The target is a histidine kinase/HSP90-like ATPase domain-containing protein from Pseudonocardiaceae.

Target sequence: MDRADVELTLAARPAHLSTVRAVAKAIARPLPGLAVDLVIAVDEACGTLIARARRHALLVCRFVRDGDSVRFRAQVRSSAVTVPDHRSLYWRVVSSVTDTVATWVDGDGLLHVELRCRA

Starting antibody Fv, with heavy and light chains each numbered sequentially: VH: EVQLVQSGAEVKKPGESLKISCKGSGYTFDSFFIGWVRQMPGKGLEWMGMIYPVDLDTRYSPSFQGQVTISADKSITTAYLQWSSLKASDTAMYYCARVDMNIKSTEPAPWGQGTLVTVSS VL: DIVMTQTPLSSPVTLGQPASISCRSSQSLVNIFGFNMLSWLQQRPGQPPRLLIYKASNRDSGVPDRFSGSGAGTDFTLKISRVEAEDVGVYYCMQVLVIPGTFGGGTKVEIK

Computed backbone of the complex, before any changes:
């Protein structure tokens, strides 16, 4: 995506989740049926990334609103590329409130999550 | 139906440039990676790189970094593989493939039909 | 890079008999959602590759039920319960946890 409506760069710490949630609420405001689902999805995805982040890593988040949907992509430099997180059970929550959800690791060691919520 | 349709076979000389294409249809193009795979005559498959059309993020396998350019044009749902200067060792079949990283996808993961590139003096 | 090791290199099989192909990765292929990011592909002579199995054990649409995938983490197996003439070709495992992916070296399945 060469355009993001909002981009955040935060220290990858749980204390910053409230900021990510607040931005998700603001982005979803024109689409009121979407706000609860987006906040849930973003919170779970970012919590999962933070749990796998290297010390001193940055959490980078990007939001794009596209018609009646919002795409969210987040990334963090990971300390463990392939190790299952104790939070892997939360994917059911993310999948239940999104129409797409994907994850991958790139050659630079960045762990990515992308999701889309649709009204 | 989800389809990837590649441009036709090419016969080239060393030192020439080339850009081959892979057109996707039947799905939301910018929601999936498109990857390029080389198959040298009589050999196995090797990933060259992948592009995510959402943000044009492109990742290359180490042996192909700097050797080719992968790009996409979302407006015509097309991905490209490009050489600035072909070598005889570039003679191969080249496939594009949609790569599904989505845990909820039910779409097929199709491959293109292949583009044969022959580079000879 | 994740190394994918595939055995055997060649699997001559009597028609109607089973075939089994092994794939081992140099590191776990489990993603953060708990899915094994391992696919199996079939390449018939003169044709492009075709997806058979994704996420280690799920058959793609239209793939006959004689094909099955199993395994987790670093060790994976593709089985063909009864080999048919149309199953001749080369089979590849492929990891897609770390992009771009990595293929195994391939296993040629042939009759007799």
């Amino acid at each position: 995506m060469d355009r993001a409506d909002v981009e955040l760069t935060l220290a990858a710490r749980p204390a910053h989740l409230s900021t990510v949630r607040a931005v998700a609420k603001a982005i979803a405001r024109p689409l009121p049926g979407l706000a609860v689902d987006l906040v849930i999805a973003v919170d779970e995805a970012c919590g999962t990334l933070i749990a796998r982040a290297r010390r001193h890593a940055l959490l980078v988040c990007r939001f794009v609103r596209d018609g009646d949907s919002v795409r969210f992509r987040a990334q963090v430099r990971s300390s463990a590329v392939t190790v299952p997180d104790h939070r892997s059970l939360y994917w059911r929550v993310v999948s239940s409130v999104t129409d797409t959800v994907a994850t991958w690791v790139d050659g630079d060691g960045l762990l990515h999550v992308e999701l889309r919520c649709r009204a | 139906e989800v389809q990837l349709v590649q441009s036709g076979a090419e016969v080239k000389k060393p030192g020439e440039s080339l850009k081959i294409s892979c057109k996707g249809s039947g799905y939301t193009f910018d929601s999936f990676f498109i990857g390029w795979v080389r198959q040298m005559p009589g050999k196995g498959l090797e990933w060259m790189g992948m592009i995510y059309p959402v943000d044009l993020d492109t990742r290359y396998s180490p042996s192909f970094q700097g050797q080719v350019t992968i790009s996409a044009d979302k407006s015509i749902t097309t991905a490209y593989l490009q050489w600035s200067s072909l070598k005889a060792s570039d003679t191969a079949m080249y496939y594009c493939a949609r790569v599904d990283m989505n845990i909820k996808s039910t779409e097929p993961a199709p491959w293109g039909q292949g583009t044969l590139v022959t580079v000879s003096s | 890079d994740i190394v994918m090791t595939q055995t055997p290199l060649s699997s001559p099989v009597t028609l109607g008999q089973p075939a089994s192909i092994s794939c081992r990765s140099s590191q776990s292929l489990v993603n953060i959602f708990g899915f094994n990011m391992l696919s199996w592909l079939q390449q018939r002579p003169g044709q492009p590759p075709r997806l058979l199995i994704y996420k280690a054990s799920n058959r793609d649409s239209g793939v006959p039920d004689r094909f099955s995938g199993s395994g987790a983490g670093t060790d994976f197996t593709l089985k063909i319960s009864r080999v048919e003439a149309e199953d001749v070709g080369v089979y590849y495992c492929m990891q897609v946890l770390v992009i771009p992916g990595t293929f195994g070296g391939g296993t040629k399945v042939e009759i007799k």

Every structure described here, and every gain, loss or lack of change, is a computed estimate rather than a measurement.

## Round 1: light Ile32

The starting design is the first template, the running best against which a variant is judged. Light p.Ile32Val shortens a CDR-L1 side chain that rests against target Thr48, Arg52, Thr103 and Leu111. The substitution is computed to be strongly unfavorable and is dropped. No reliable binding geometry emerges. Valine lacks only one methylene group, which suggests that this patch needs the full reach of isoleucine.

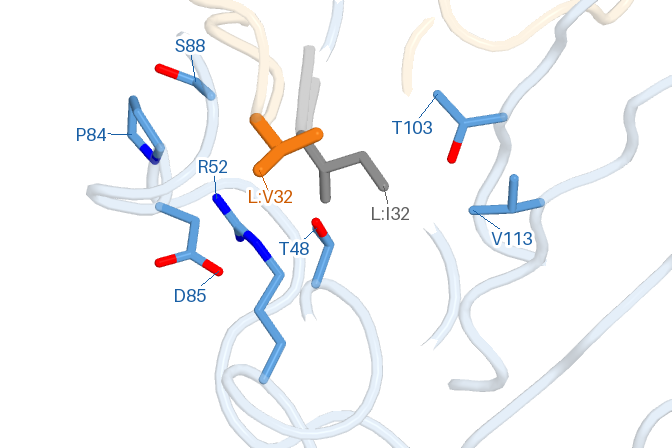
Light p.Ile32Val is laid onto the template's pose, with the old side chain gray, the new one orange, and target residues including Thr48, Arg52 and Thr103 blue. These views use one predicted model apiece and draw its polar contacts as dashes; the discussion ignores those that don't recur across predictions.

## Round 2: heavy Ile103

In CDR-H3, heavy p.Ile103Trp enlarges a residue that touches target Trp91 and Val101 and forms a backbone hydrogen bond with the latter. The change is computed to be highly unfavorable, and the template stands. The variant cannot be placed with confidence; plausibly, the indole is too bulky to let the backbones pair.

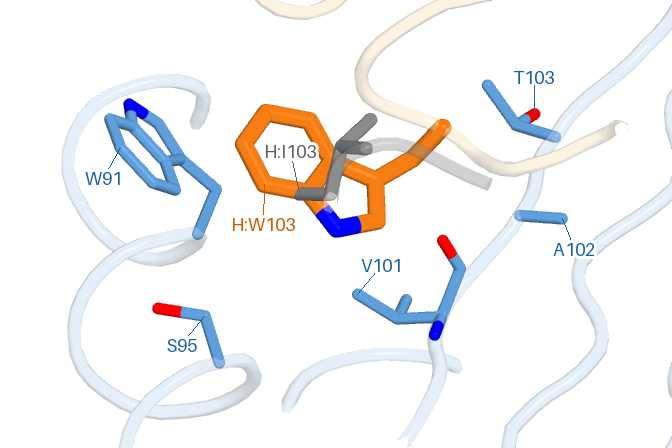
Heavy p.Ile103Trp is overlaid on the template's pose near target Trp91, Ser95 and Val101.

## Round 3: heavy Met101

Heavy p.Met101Ile alters a CDR-H3 residue lying against target Trp104. Computed to be strongly unfavorable, it is discarded. The complex is left undefined. Both residues are hydrophobic, so shape is the likely issue: flexible methionine can follow an indole surface where beta-branched isoleucine may not.

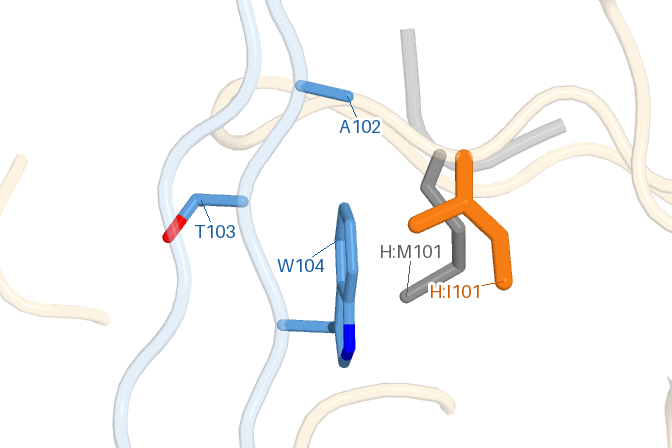
Heavy p.Met101Ile appears on the template's pose with target Ala102, Thr103 and Trp104.

## Round 4: heavy Val54

Heavy p.Val54Asp puts a charge in CDR-H2, where valine only grazes target Asp2 and Arg71. This is computed to be very unfavorable and is not kept. No dependable pose results. Any attraction to target Arg71 may be outweighed by repulsion from Asp2 or by the cost of stripping water from a carboxylate.

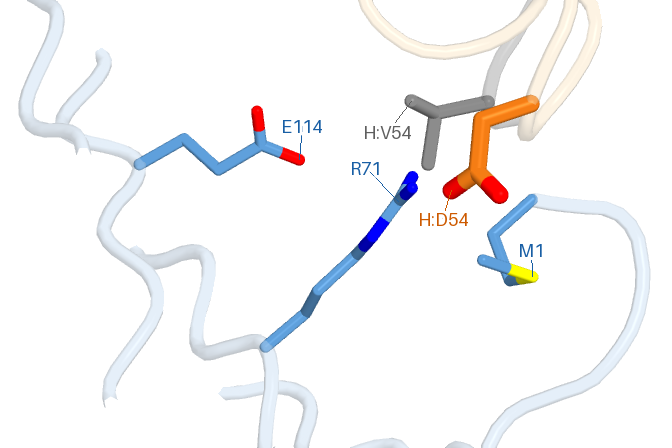
Heavy p.Val54Asp is set on the template's pose beside target Met1, Arg71 and Glu114.

## Round 5: light Ile32

Light p.Ile32Glu replaces the isoleucine that meets target Thr48, Arg52, Thr103 and Leu111. The effect is computed to be strongly unfavorable, so isoleucine stays. The binding mode becomes uncertain. Although glutamate could in principle pair with target Arg52, this result and that of valine together suggest a need for closely fitted nonpolar bulk.

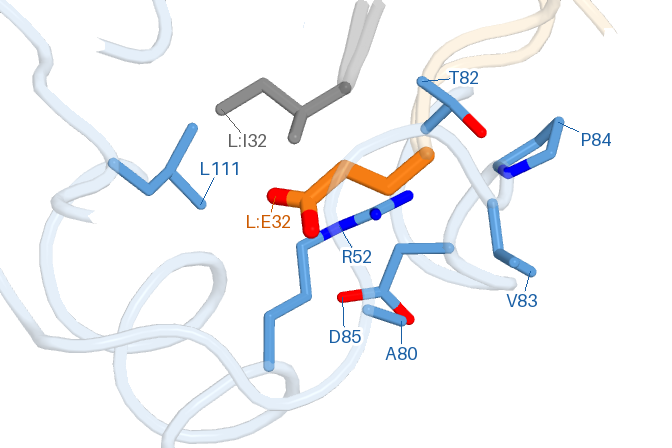
Light p.Ile32Glu is laid onto the template's pose near target Arg52, Pro84 and Leu111.

## Round 6: heavy Asp100

Heavy p.Asp100Asn neutralizes a CDR-H3 residue with no persistent target contact. It is computed to be highly unfavorable and is set aside. No convincing complex forms, and the interface contacts do not explain why. The carboxylate might help hold the loop in shape.

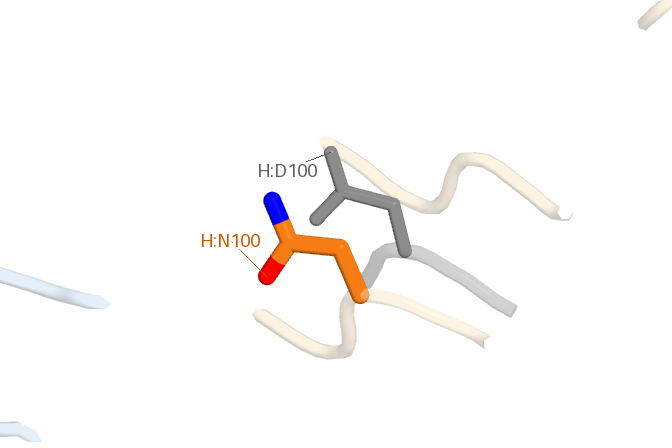
Heavy p.Asp100Asn is shown on the template's pose, with no target residue near enough to draw.

## Round 7: light Val30 and Gly34

Light p.Val30Leu + p.Gly34Tyr adds bulk to CDR-L1, where the valine touches target Pro84 and the glycine has no lasting partner on the target. The pair is computed to be strongly unfavorable, leaving the template unchanged. The antibody has no clear placement. Crowding or loss of a backbone conformation suited to glycine could be responsible, but the two effects cannot be separated.

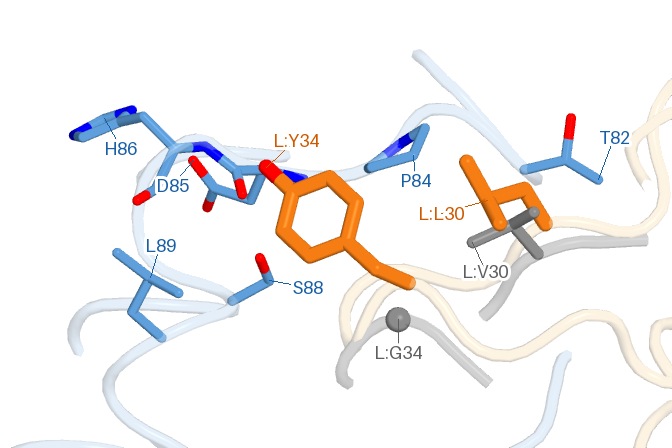
Light p.Val30Leu + p.Gly34Tyr is overlaid on the template's pose by target Thr82, Pro84, His86 and Leu89.

## Round 8: heavy Thr28 and light Ile99

This round combines heavy p.Thr28Asp + light p.Ile99Leu. The CDR-H1 threonine brushes target Arg116, while the CDR-L3 isoleucine contacts target Trp104 and Asp106 and pairs its backbone with that of Val105. The combination is computed to be very unfavorable, and neither substitution is retained. The pose is unreliable. Altered branching might disturb the backbone pairing, though the added charge could equally be at fault.

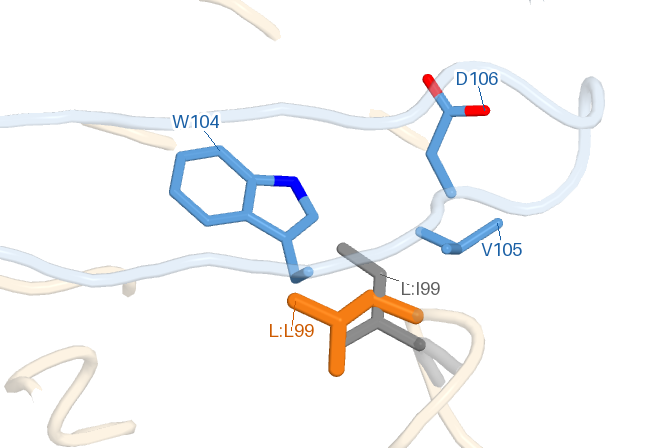
Light p.Ile99Leu is shown with target Trp104, Val105 and Asp106.

## Round 9: heavy Asn102

Heavy p.Asn102Asp changes a CDR-H3 amide that sits against target Thr100 and hydrogen-bonds to the Val101 backbone. The exchange is computed to be strongly unfavorable and is abandoned. No trustworthy arrangement is found. Aspartate has nearly the same shape but lacks the amide donor, and its charge may be costly against the target's strand.

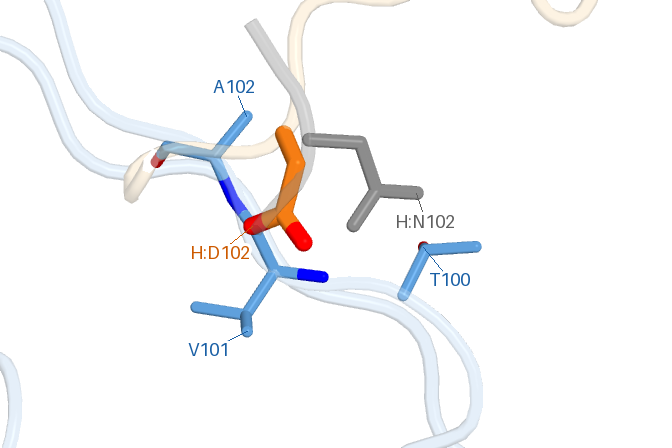
Heavy p.Asn102Asp is placed on the template's pose alongside target Thr100, Val101 and Ala102.

## Round 10: heavy Lys104 and light Ile99

In heavy p.Lys104Phe + light p.Ile99Ser, the outgoing CDR-H3 lysine hydrogen-bonds to the backbones of target Ser95 and Thr98 and lies along Ser95, Asp99, Thr100 and Val101. The isoleucine adjoins target Trp104 through Asp106. Together the changes are computed to be highly unfavorable, and both are dropped. The complex is poorly defined. Serine offers less nonpolar surface and the phenyl ring cannot replace lysine's hydrogen bonds, so either might contribute.

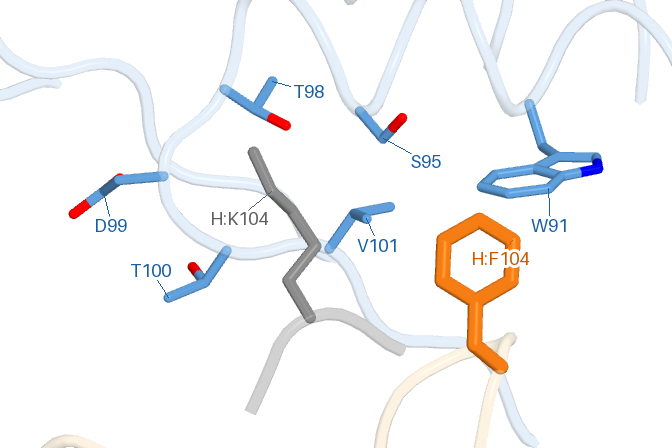
Heavy p.Lys104Phe is laid onto the template's pose near target Trp91, Ser95 and Thr98 through Val101.

## Round 11: heavy Asp30 and Phe33

Heavy p.Asp30Thr + p.Phe33Ser alters CDR-H1, where the aspartate forms a salt bridge with target Arg71 and the phenylalanine leans on target Trp104. This pair is computed to be strongly unfavorable, and the starting design remains the template. No credible pose is obtained. Loss of the charge pair, the aromatic contact or both may account for it.

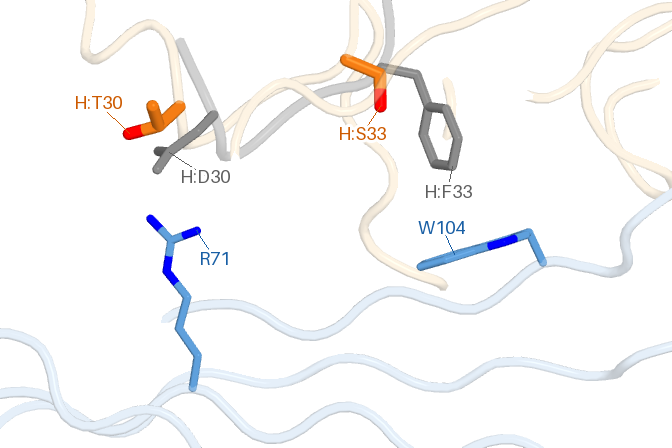
Heavy p.Asp30Thr + p.Phe33Ser appears on the template's pose with target Arg71 and Trp104.

## Round 12: heavy Asp55 and Lys104

Heavy p.Asp55Trp + p.Lys104Asn replaces a CDR-H2 aspartate salt-bridged to target Arg73 and the lysine that reaches the backbones of target Ser95 and Thr98. The pair is computed to be favorable, and both substitutions enter the template.

Heavy Trp55 spreads over target Arg62, Val64, Arg71 and Arg73 and hydrogen-bonds to Glu114, whereas heavy Asn104 makes no consistent contact. Elsewhere, heavy Ser31 loses its hydrogen bond to target Arg116, and heavy Arg59 loses its salt bridge with target Asp108 and now lies near the like-charged Arg73. The broad indole contact plausibly outweighs these losses, although neither substitution is tested alone.

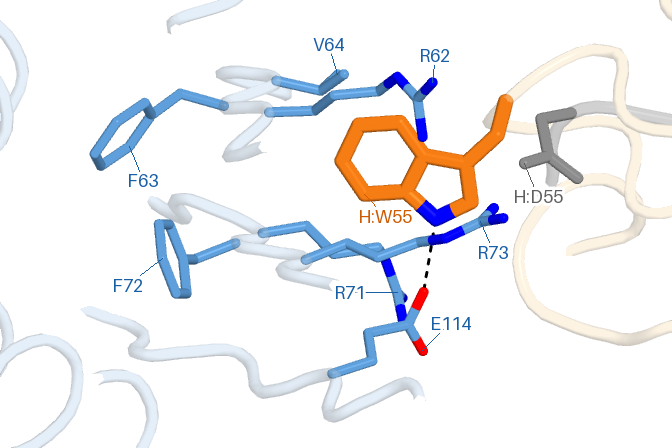
Heavy p.Asp55Trp is shown among target Arg62, Val64, Arg71, Arg73 and Glu114.

## Round 13: heavy Arg59

Heavy p.Arg59Tyr exchanges the CDR-H2 arginine that forms a salt bridge with target Asp106 while sitting close to target Arg73. Computed to be favorable, it is carried into the template. The tyrosine hydrogen-bonds to target Arg73 and Trp104 and rests on Asp106, and light Phe33 gains contact with target Ala102. Trading charge repulsion for hydrogen bonds probably more than repays the lost salt bridge.

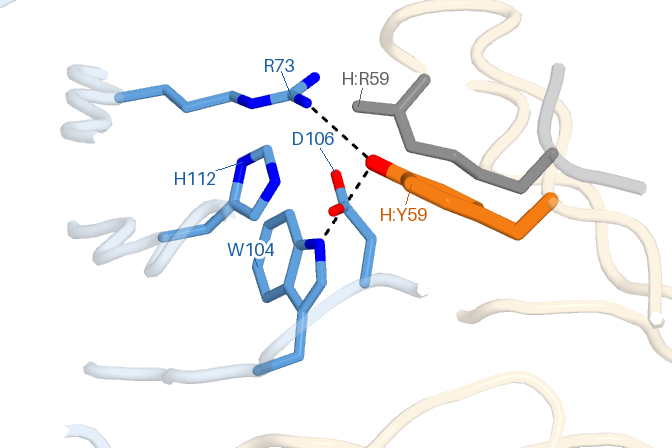
Heavy p.Arg59Tyr is shown with target Arg73, Trp104, Asp106 and His112.

## Round 14: light Leu97 and Ile99

Light p.Leu97Phe + p.Ile99Tyr brings aromatic rings into CDR-L3. Both outgoing residues form backbone hydrogen bonds with target Val105, and the isoleucine also touches Trp104. The pair is computed to be unfavorable and is not adopted.

The backbone bonds persist, and light Phe97 adds contact with target Thr103, Trp104 and Val105. However, light Tyr99 meets target Asp106 and Gly107 instead of Trp104, and light Phe33 loses target Ala102. The larger rings may shift the light chain's fit, but neither can be singled out.

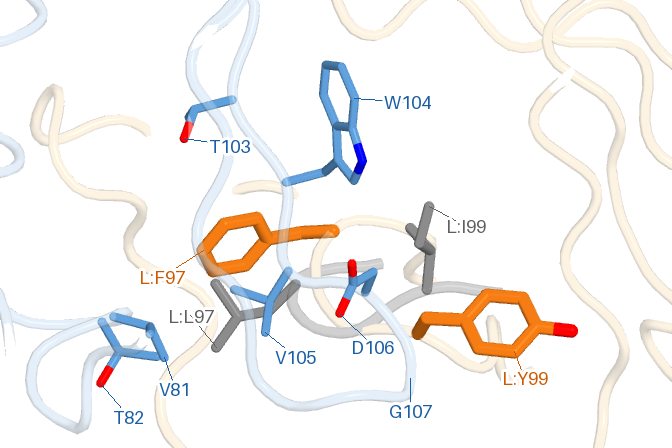
Light p.Leu97Phe + p.Ile99Tyr is shown with target Val81, Thr82 and Thr103 through Gly107.

## The resulting design

The best design is the template from round 13, carrying heavy p.Asp55Trp + p.Arg59Tyr + p.Lys104Asn. It is computed to be favorable relative to the start, and its interface is predicted with confidence.

Final sequence: VH: EVQLVQSGAEVKKPGESLKISCKGSGYTFDSFFIGWVRQMPGKGLEWMGMIYPVWLDTYYSPSFQGQVTISADKSITTAYLQWSSLKASDTAMYYCARVDMNINSTEPAPWGQGTLVTVSS VL: DIVMTQTPLSSPVTLGQPASISCRSSQSLVNIFGFNMLSWLQQRPGQPPRLLIYKASNRDSGVPDRFSGSGAGTDFTLKISRVEAEDVGVYYCMQVLVIPGTFGGGTKVEIK

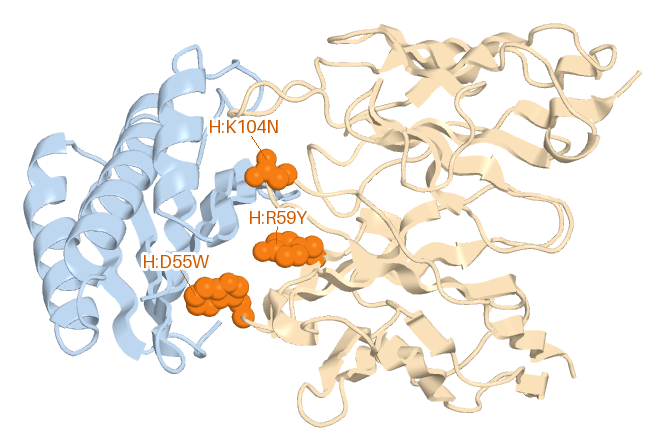
The whole final complex shows the target in pale blue and the binder in pale orange, with the side chains changed from the start as orange spheres.

The predictions favor a binder that follows the target strand from Thr100 to Asp106, with backbone hydrogen bonds from heavy Ile103 to target Val101 and from light Leu97 and Ile99 to target Val105. They favor fitted hydrophobic side chains around target Trp104, supplied by heavy Phe33, heavy Met101 and light Ile99, although only the methionine is tested alone. Isoleucine is preferred at light 32 and heavy 103, a neutral amide at heavy 102, and aspartate at heavy 100 despite its lack of steady target contact.

Near target Arg73, the predictions favor aromatic residues that also form hydrogen bonds: tyrosine at heavy 59 and, probably, tryptophan at heavy 55. With that tryptophan present, lysine at heavy 104 is dispensable. They argue against a positive charge beside target Arg73, new carboxylates at light 32, heavy 54 or heavy 102, and changes in size or branching among the aliphatic residues that line the strand.